The target was an FMN-binding domain-containing protein from Gammaproteobacteria, with this sequence: MYLVRDDSGELNKIILPIRGYGLWSTLYGFMALESDGNTVAGLGFYEHAETPGLGGEVDNPSWKAIWPGKQVFREDQVAIQVLKGAVPAGSTEKQWQVDGLSGATLTTKGVDNLVRYWMGDQGFKPLLENLRRGEA

The starting binder was a nanobody (VHH) of 112 residues: EVQLVESGGGLVQAGGSLRLSCVASGITSDNYLMAWYRQPPGNERDWVATIVQEDTFYADSVKGRFTVSRDNAKNTLYLQMNSLEPEDTATYYCWDFFKDIWGQGTLVTVSS

Residues are numbered sequentially along each chain, not by an antibody scheme. All structures and binding effects described here were computed, and none was measured.

The site lay mostly on the target's strands. Binder Y32 in CDR1 rested on target V4, K13 and I15, while binder L33, T50 and V52 gathered around target F30. In CDR2, Q53 and D55 met the target's N-terminal strand. From the framework, Y37 and W47 reached target Y46 and E47. In CDR3, F97 covered target F30 and G42 to G44, F98 lay against target I15 and A32, and D100 formed a salt bridge with target K64 on a helix.

Each mutant carried changes to the binder and was compared with the template, meaning the best design up to that point.

## Mutant 1: D100K

Taken alone, D100K was predicted to bind far less tightly than the template. The CDR3 aspartate had paired with target K64, and with lysine there the binder had no reliable placement. Setting one positive charge opposite another probably turned attraction into repulsion.

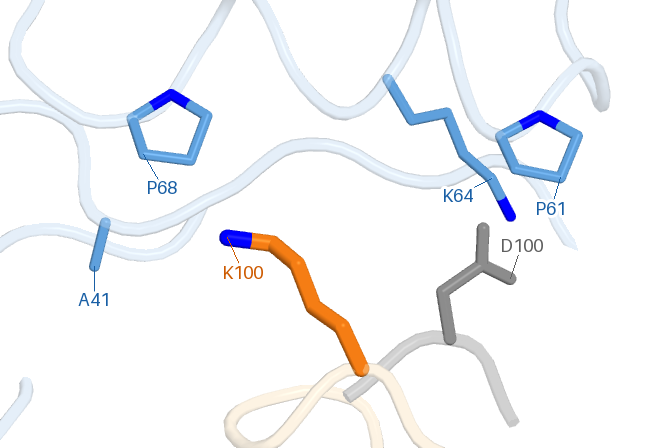
D100K near target P61 and K64, with the old side chain in gray, the new one in orange and target residues in blue. Only one of the repeated predictions is pictured each time, with dashes for its possible hydrogen bonds; the description keeps to bonds found in a majority of the models.

## Mutant 2: D55Y+F98L

For D55Y+F98L, the computed verdict was unfavorable. Binder Y55 still leaned on target Y2 but lacked the aspartate's hydrogen bond. Binder L98 only grazed target A32, A41 and G42, where phenylalanine had sat against I15 and A32. Binder Q53 also moved its hydrogen bond from the backbone of target L3 to that of R5. Either change could have caused the decline.

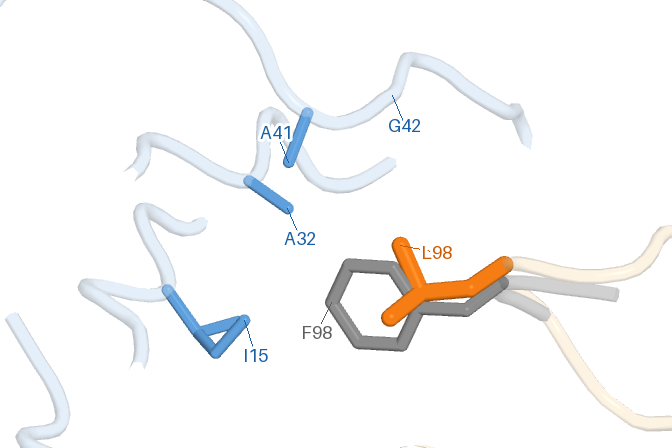
F98L with target I15, A32, A41 and G42.

## Mutant 3: D100N

The predicted affinity of D100N sank below the template's. Asparagine still reached target K64, but through a hydrogen bond in place of the salt bridge. Since the two side chains are nearly the same size, the missing negative charge was the likely cause.

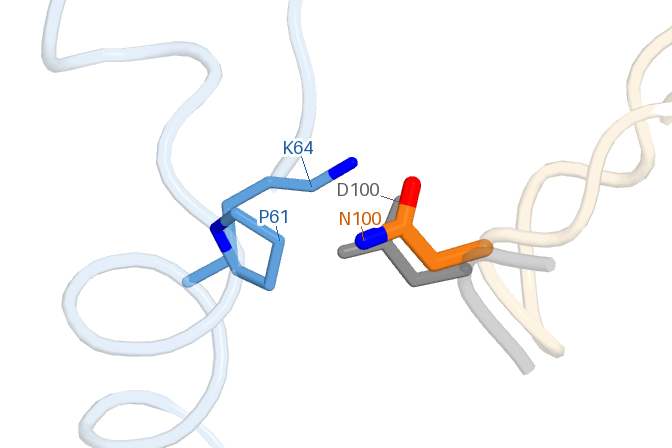
D100N with target P61 and K64.

## Mutant 4: F97Q+F98M

Between the template and F97Q+F98M, the better predicted binder was the template, by a wide margin. The two CDR3 rings had covered a largely nonpolar patch that included target I15, F30, A32 and G42 to G44. With polar glutamine and flexible methionine in their place, no dependable complex emerged, perhaps because neither offers a broad, flat face.

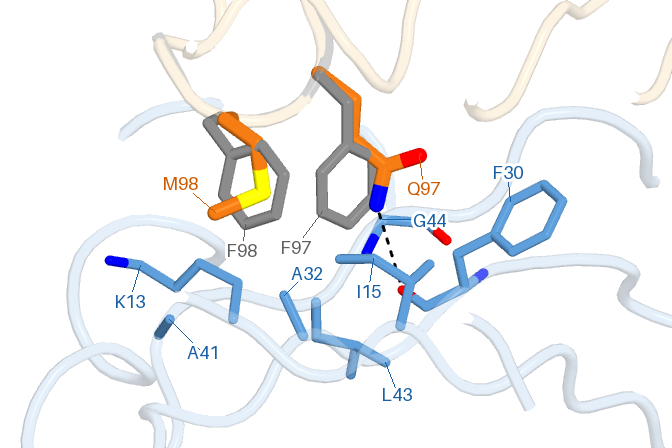
F97Q+F98M with target I15, F30, A32, L43 and G44.

## Mutant 5: F98R

On its own, F98R was expected to bind much more weakly than the template. Binder F98 had rested on target I15 and A32, and the arginine mutant found no convincing position. Those nonpolar residues offer nothing to balance a charge, which suggested a need for a hydrophobic side chain here.

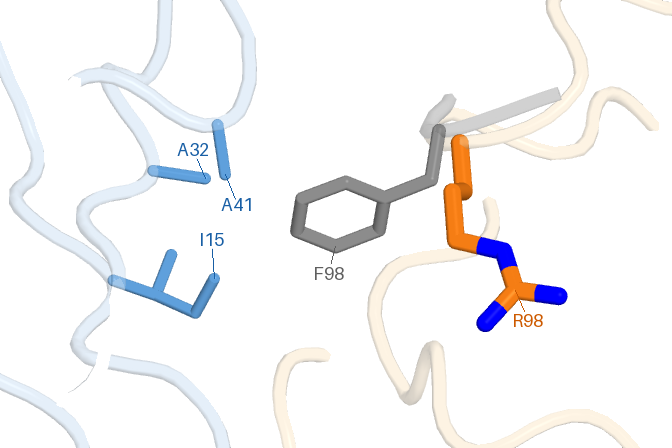
F98R with target I15, A32 and A41.

## Mutant 6: Q53V+K99Y

Looking at Q53V+K99Y, the predicted verdict was favorable, and this mutant became the template. Binder V53 in CDR2 kept the contact with target Y2 but gave up glutamine's contact with V4 and its hydrogen bond to the L3 backbone. Neither lysine nor tyrosine at CDR3 position 99 touched the target consistently. The contacts did not explain the gain, and neither change could be credited separately.

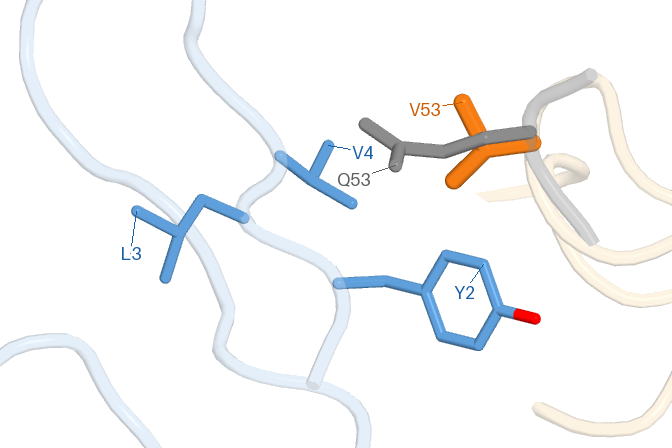
Q53V with target Y2, L3 and V4.

## Mutant 7: L33F+F97M

The modelled affinity of L33F+F97M fell far below the template's. Binder L33 and F97 had both pressed on target F30, and the mutant could not be placed with confidence. A bulkier residue at 33 may have crowded that spot, or methionine may have been a poor substitute for the ring at 97.

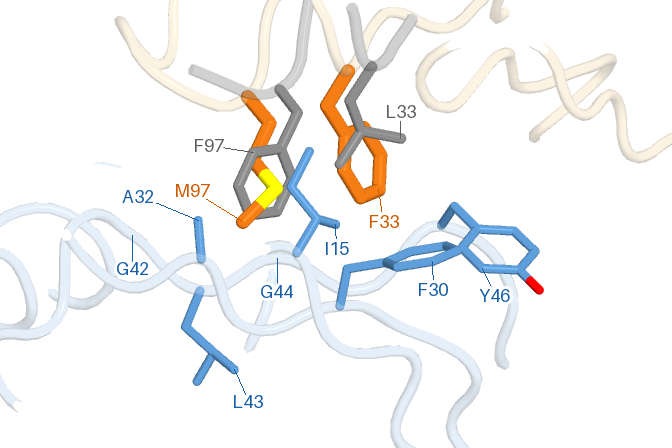
L33F+F97M with target F30, G42, L43 and G44.

## Mutant 8: F57I+W95E

Of the template and F57I+W95E, the template was predicted to bind better. Both positions were peripheral. Binder residue 57 went from brushing target Y2 to brushing F30 and Y46, and E95 made only glancing contact with target K64, as tryptophan had. Binder D100 gained contact with target P61, while F97 lost G42. These small shifts left the cause unclear.

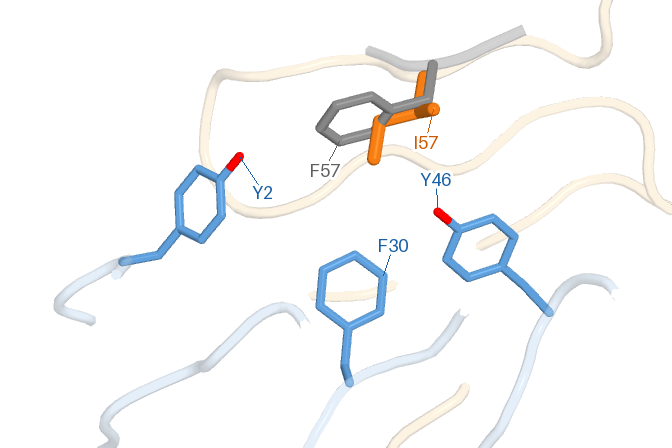
F57I with target Y2, F30 and Y46.

## Mutant 9: Y32P

By itself, Y32P was predicted to bind more tightly than the template, and it was carried forward. In the template, this CDR1 tyrosine had touched target V4 and hydrogen-bonded to N12. Proline gave up that bond but nestled against both V4 and I15, and binder F97 gained contact with target A32. The compact, rigid ring probably suited this nonpolar spot and may have steadied the loop.

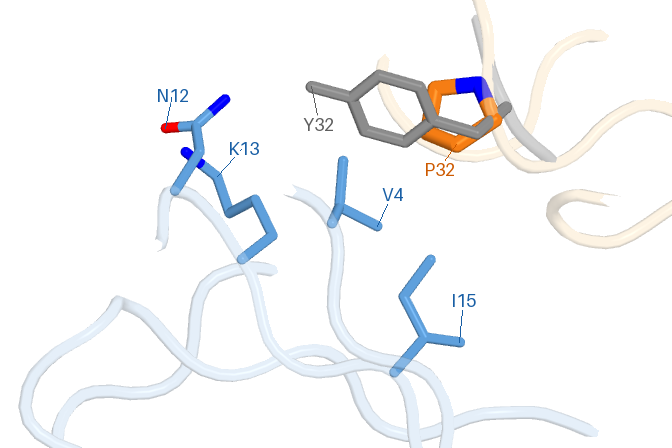
Y32P with target V4, N12, K13 and I15.

## Mutant 10: D55V+F97H

The computed verdict on D55V+F97H was strongly unfavorable. The binder adopted a different pose: its H97 lay against target Y2, far from the patch that F97 had covered, and its V55 only skimmed target A41 to L43. Losing the hydrogen bond from D55 to target Y2 while making residue 97 more polar may have undone the original arrangement.

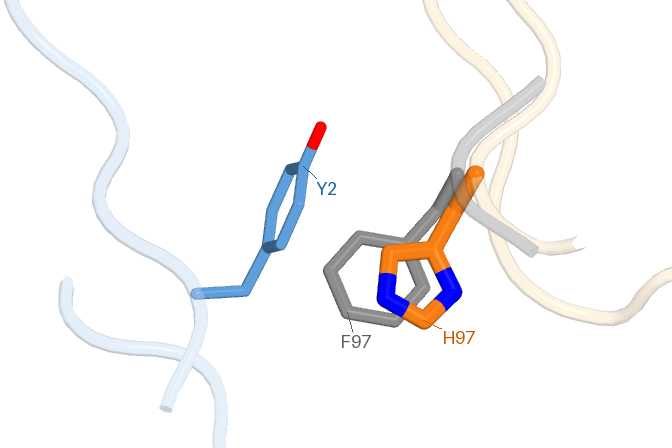
F97H with target Y2, the old binder laid onto the new pose.

## Mutant 11: T50V+F57L

The predicted affinity of T50V+F57L rose above the template's, so both changes were kept. Valine resembles threonine in shape but has a methyl in place of the hydroxyl. At CDR2 position 50 it retained target F30 and added Y46, a plausible match for two aromatic neighbors. Binder L57 touched those residues only lightly, where F57 had skimmed target Y2. Its share of the gain was not separated from valine's.

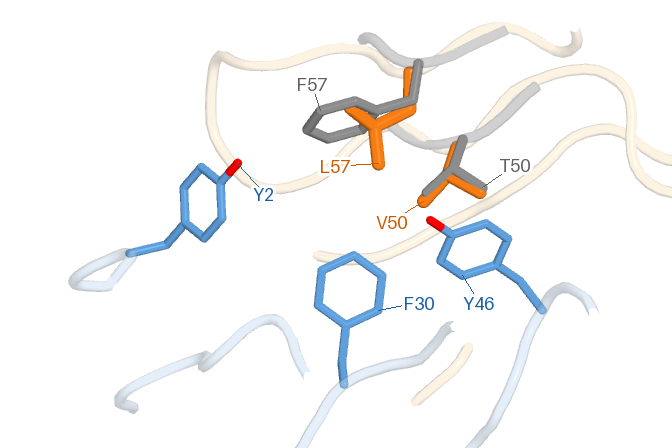
T50V+F57L with target Y2, F30 and Y46.

## Mutant 12: P32L+F98S

Against P32L+F98S, the template was by far the better predicted binder. Binder L32 held target V4 but not I15. Binder S98 made no lasting contact, whereas F98 had lain against target K13, I15 and A32. Both changes thus withdrew from target I15, probably leaving that hydrophobic surface less well covered.

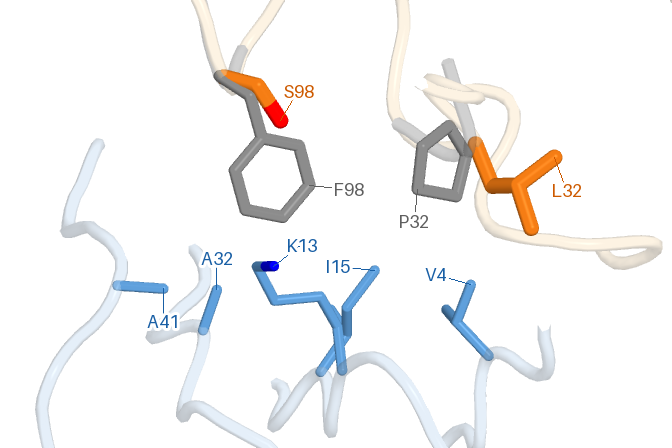
P32L+F98S with target V4, K13, I15 and A32.

## Mutant 13: L33I+D100N

Taken together, L33I+D100N were expected to weaken binding. Binder I33 kept leucine's partners, target I15 and F30, but nearby contacts slipped: binder V50 lost target F30, V52 lost I15 and F97 lost A32, although F98 gained A41. Binder N100 again traded the salt bridge with target K64 for a hydrogen bond. Because D100N had already been unfavorable alone, isoleucine was not necessarily at fault.

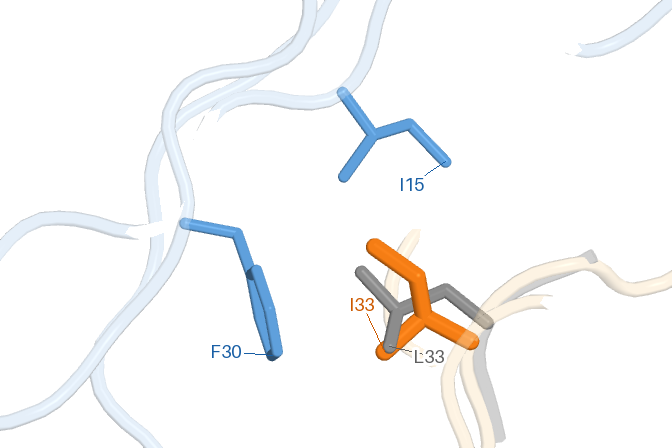
L33I with target I15 and F30.

## Mutant 14: W95F+D100G

For W95F+D100G, the predicted verdict was sharply unfavorable, and no trustworthy pose was found. Binder W95 had only brushed target K64, whereas D100 had formed the salt bridge. Glycine removes that charge and loosens the backbone, making it the likelier cause, though W95F was not examined alone.

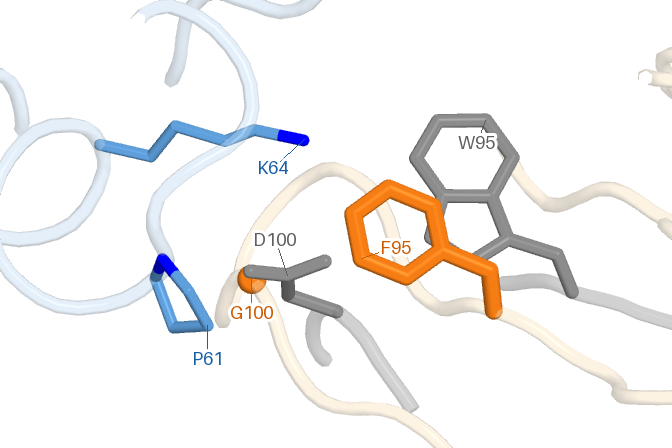
W95F+D100G with target P61 and K64.

## Mutant 15: F97Y+D100W

The computed affinity of F97Y+D100W dropped well below the template's by a large margin, with no reliable binding arrangement. Tyrosine added a hydroxyl to the ring that had fitted against target F30, A32 and G42 to G44. Tryptophan replaced the charged partner of target K64 with neutral bulk. The lost salt bridge may have been enough, so tyrosine's own effect remained uncertain.

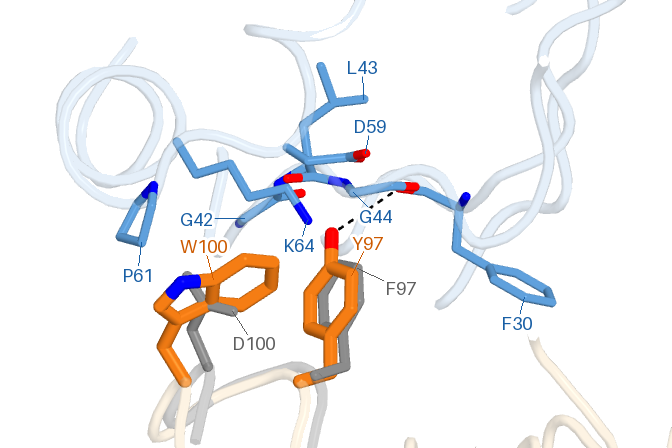
F97Y+D100W with target F30, G42 to G44, P61 and K64.

## Mutant 16: P32Y+V50T

Of the template and P32Y+V50T, the better predicted binder was the template. This mutant restored two starting residues. Binder Y32 touched target V4 but not I15, and binder T50 touched target F30 but not Y46. The result supported the value of those added nonpolar contacts without ranking them.

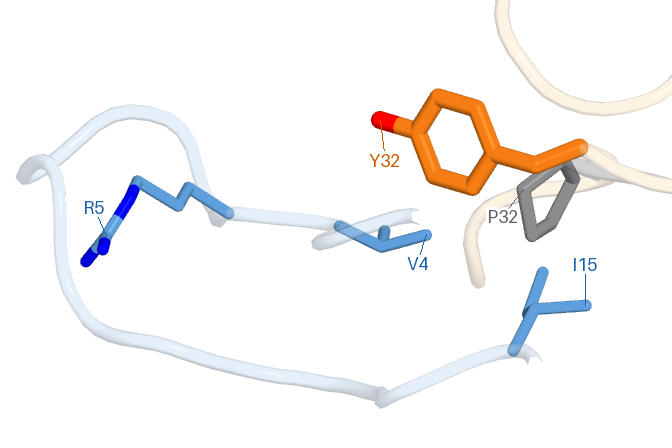
P32Y with target V4, R5 and I15.

## Mutant 17: P32A+D100E

As a pair, P32A+D100E were predicted to bind less tightly than the template. Alanine at binder position 32 kept target V4 but lost I15. Binder E100 preserved the salt bridge with target K64, yet Y37 lost its hydrogen bond to the target Y46 backbone and F97 lost target F30. The longer acid may have shifted the binder, or the loss of proline may have done so.

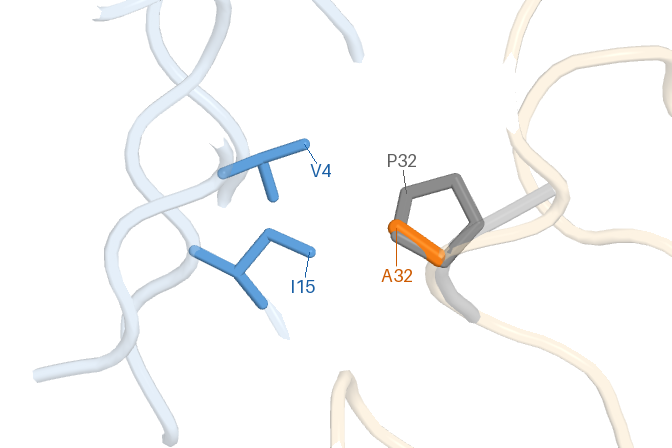
P32A with target V4 and I15.

## Mutant 18: P32Y+V53E

Looking at P32Y+V53E, the modelled verdict was heavily unfavorable. Binder Y32 again missed target I15, and F97 lost target A32, reversing the gains seen with proline. Binder E53 lay on target V4, whereas valine had lain on Y2. A charge beside that nonpolar side chain may have added to the cost.

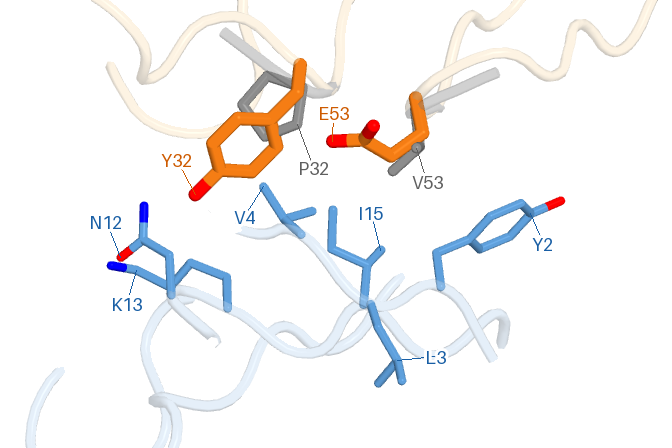
P32Y+V53E with target Y2, V4 and I15.

## The final design and the target's preferences

The best design overall carried Y32P+T50V+Q53V+F57L+K99Y and was predicted, with a confidently modelled interface, to bind far better than the start.

Its sequence was: EVQLVESGGGLVQAGGSLRLSCVASGITSDNPLMAWYRQPPGNERDWVAVIVVEDTLYADSVKGRFTVSRDNAKNTLYLQMNSLEPEDTATYYCWDFFYDIWGQGTLVTVSS

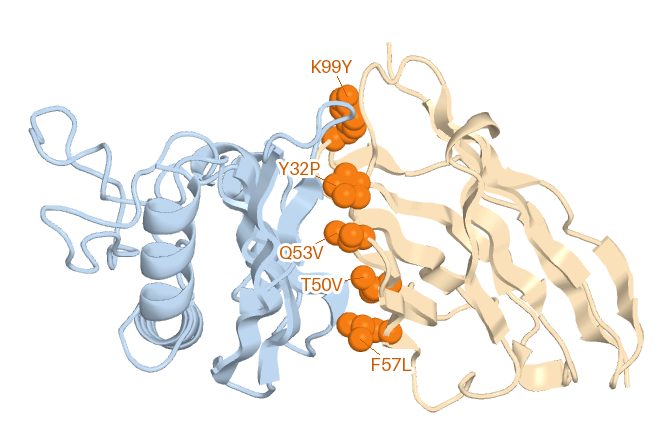
The final complex, with the target in pale blue, the binder in pale orange and side chains that differ from the start as orange spheres.

The predictions favored close nonpolar cover of the target's strands. Binder F97 spanned target F30, A32 and G42 to G44, and binder F98 lay on target K13, I15 and A32. Every mutant that replaced either phenylalanine fared worse, although only F98R was tested alone. Around them, the preferred side chains were compact and hydrophobic: binder P32 against target V4 and I15, L33 against I15 and F30, V50 against F30 and Y46, and V53 against Y2. Among the retained changes, only proline's benefit was isolated.

The predictions also favored keeping the polar contacts at the edges, with the clearest evidence for binder D100 opposite target K64. Binder D55 kept its hydrogen bond to target Y2, while the unvaried Y37, W47 and V52 continued to support the interface. The changes to avoid were a neutral or positive residue at binder position 100, a polar or charged replacement at 97 or 98, and a residue at 32 that lost touch with target I15.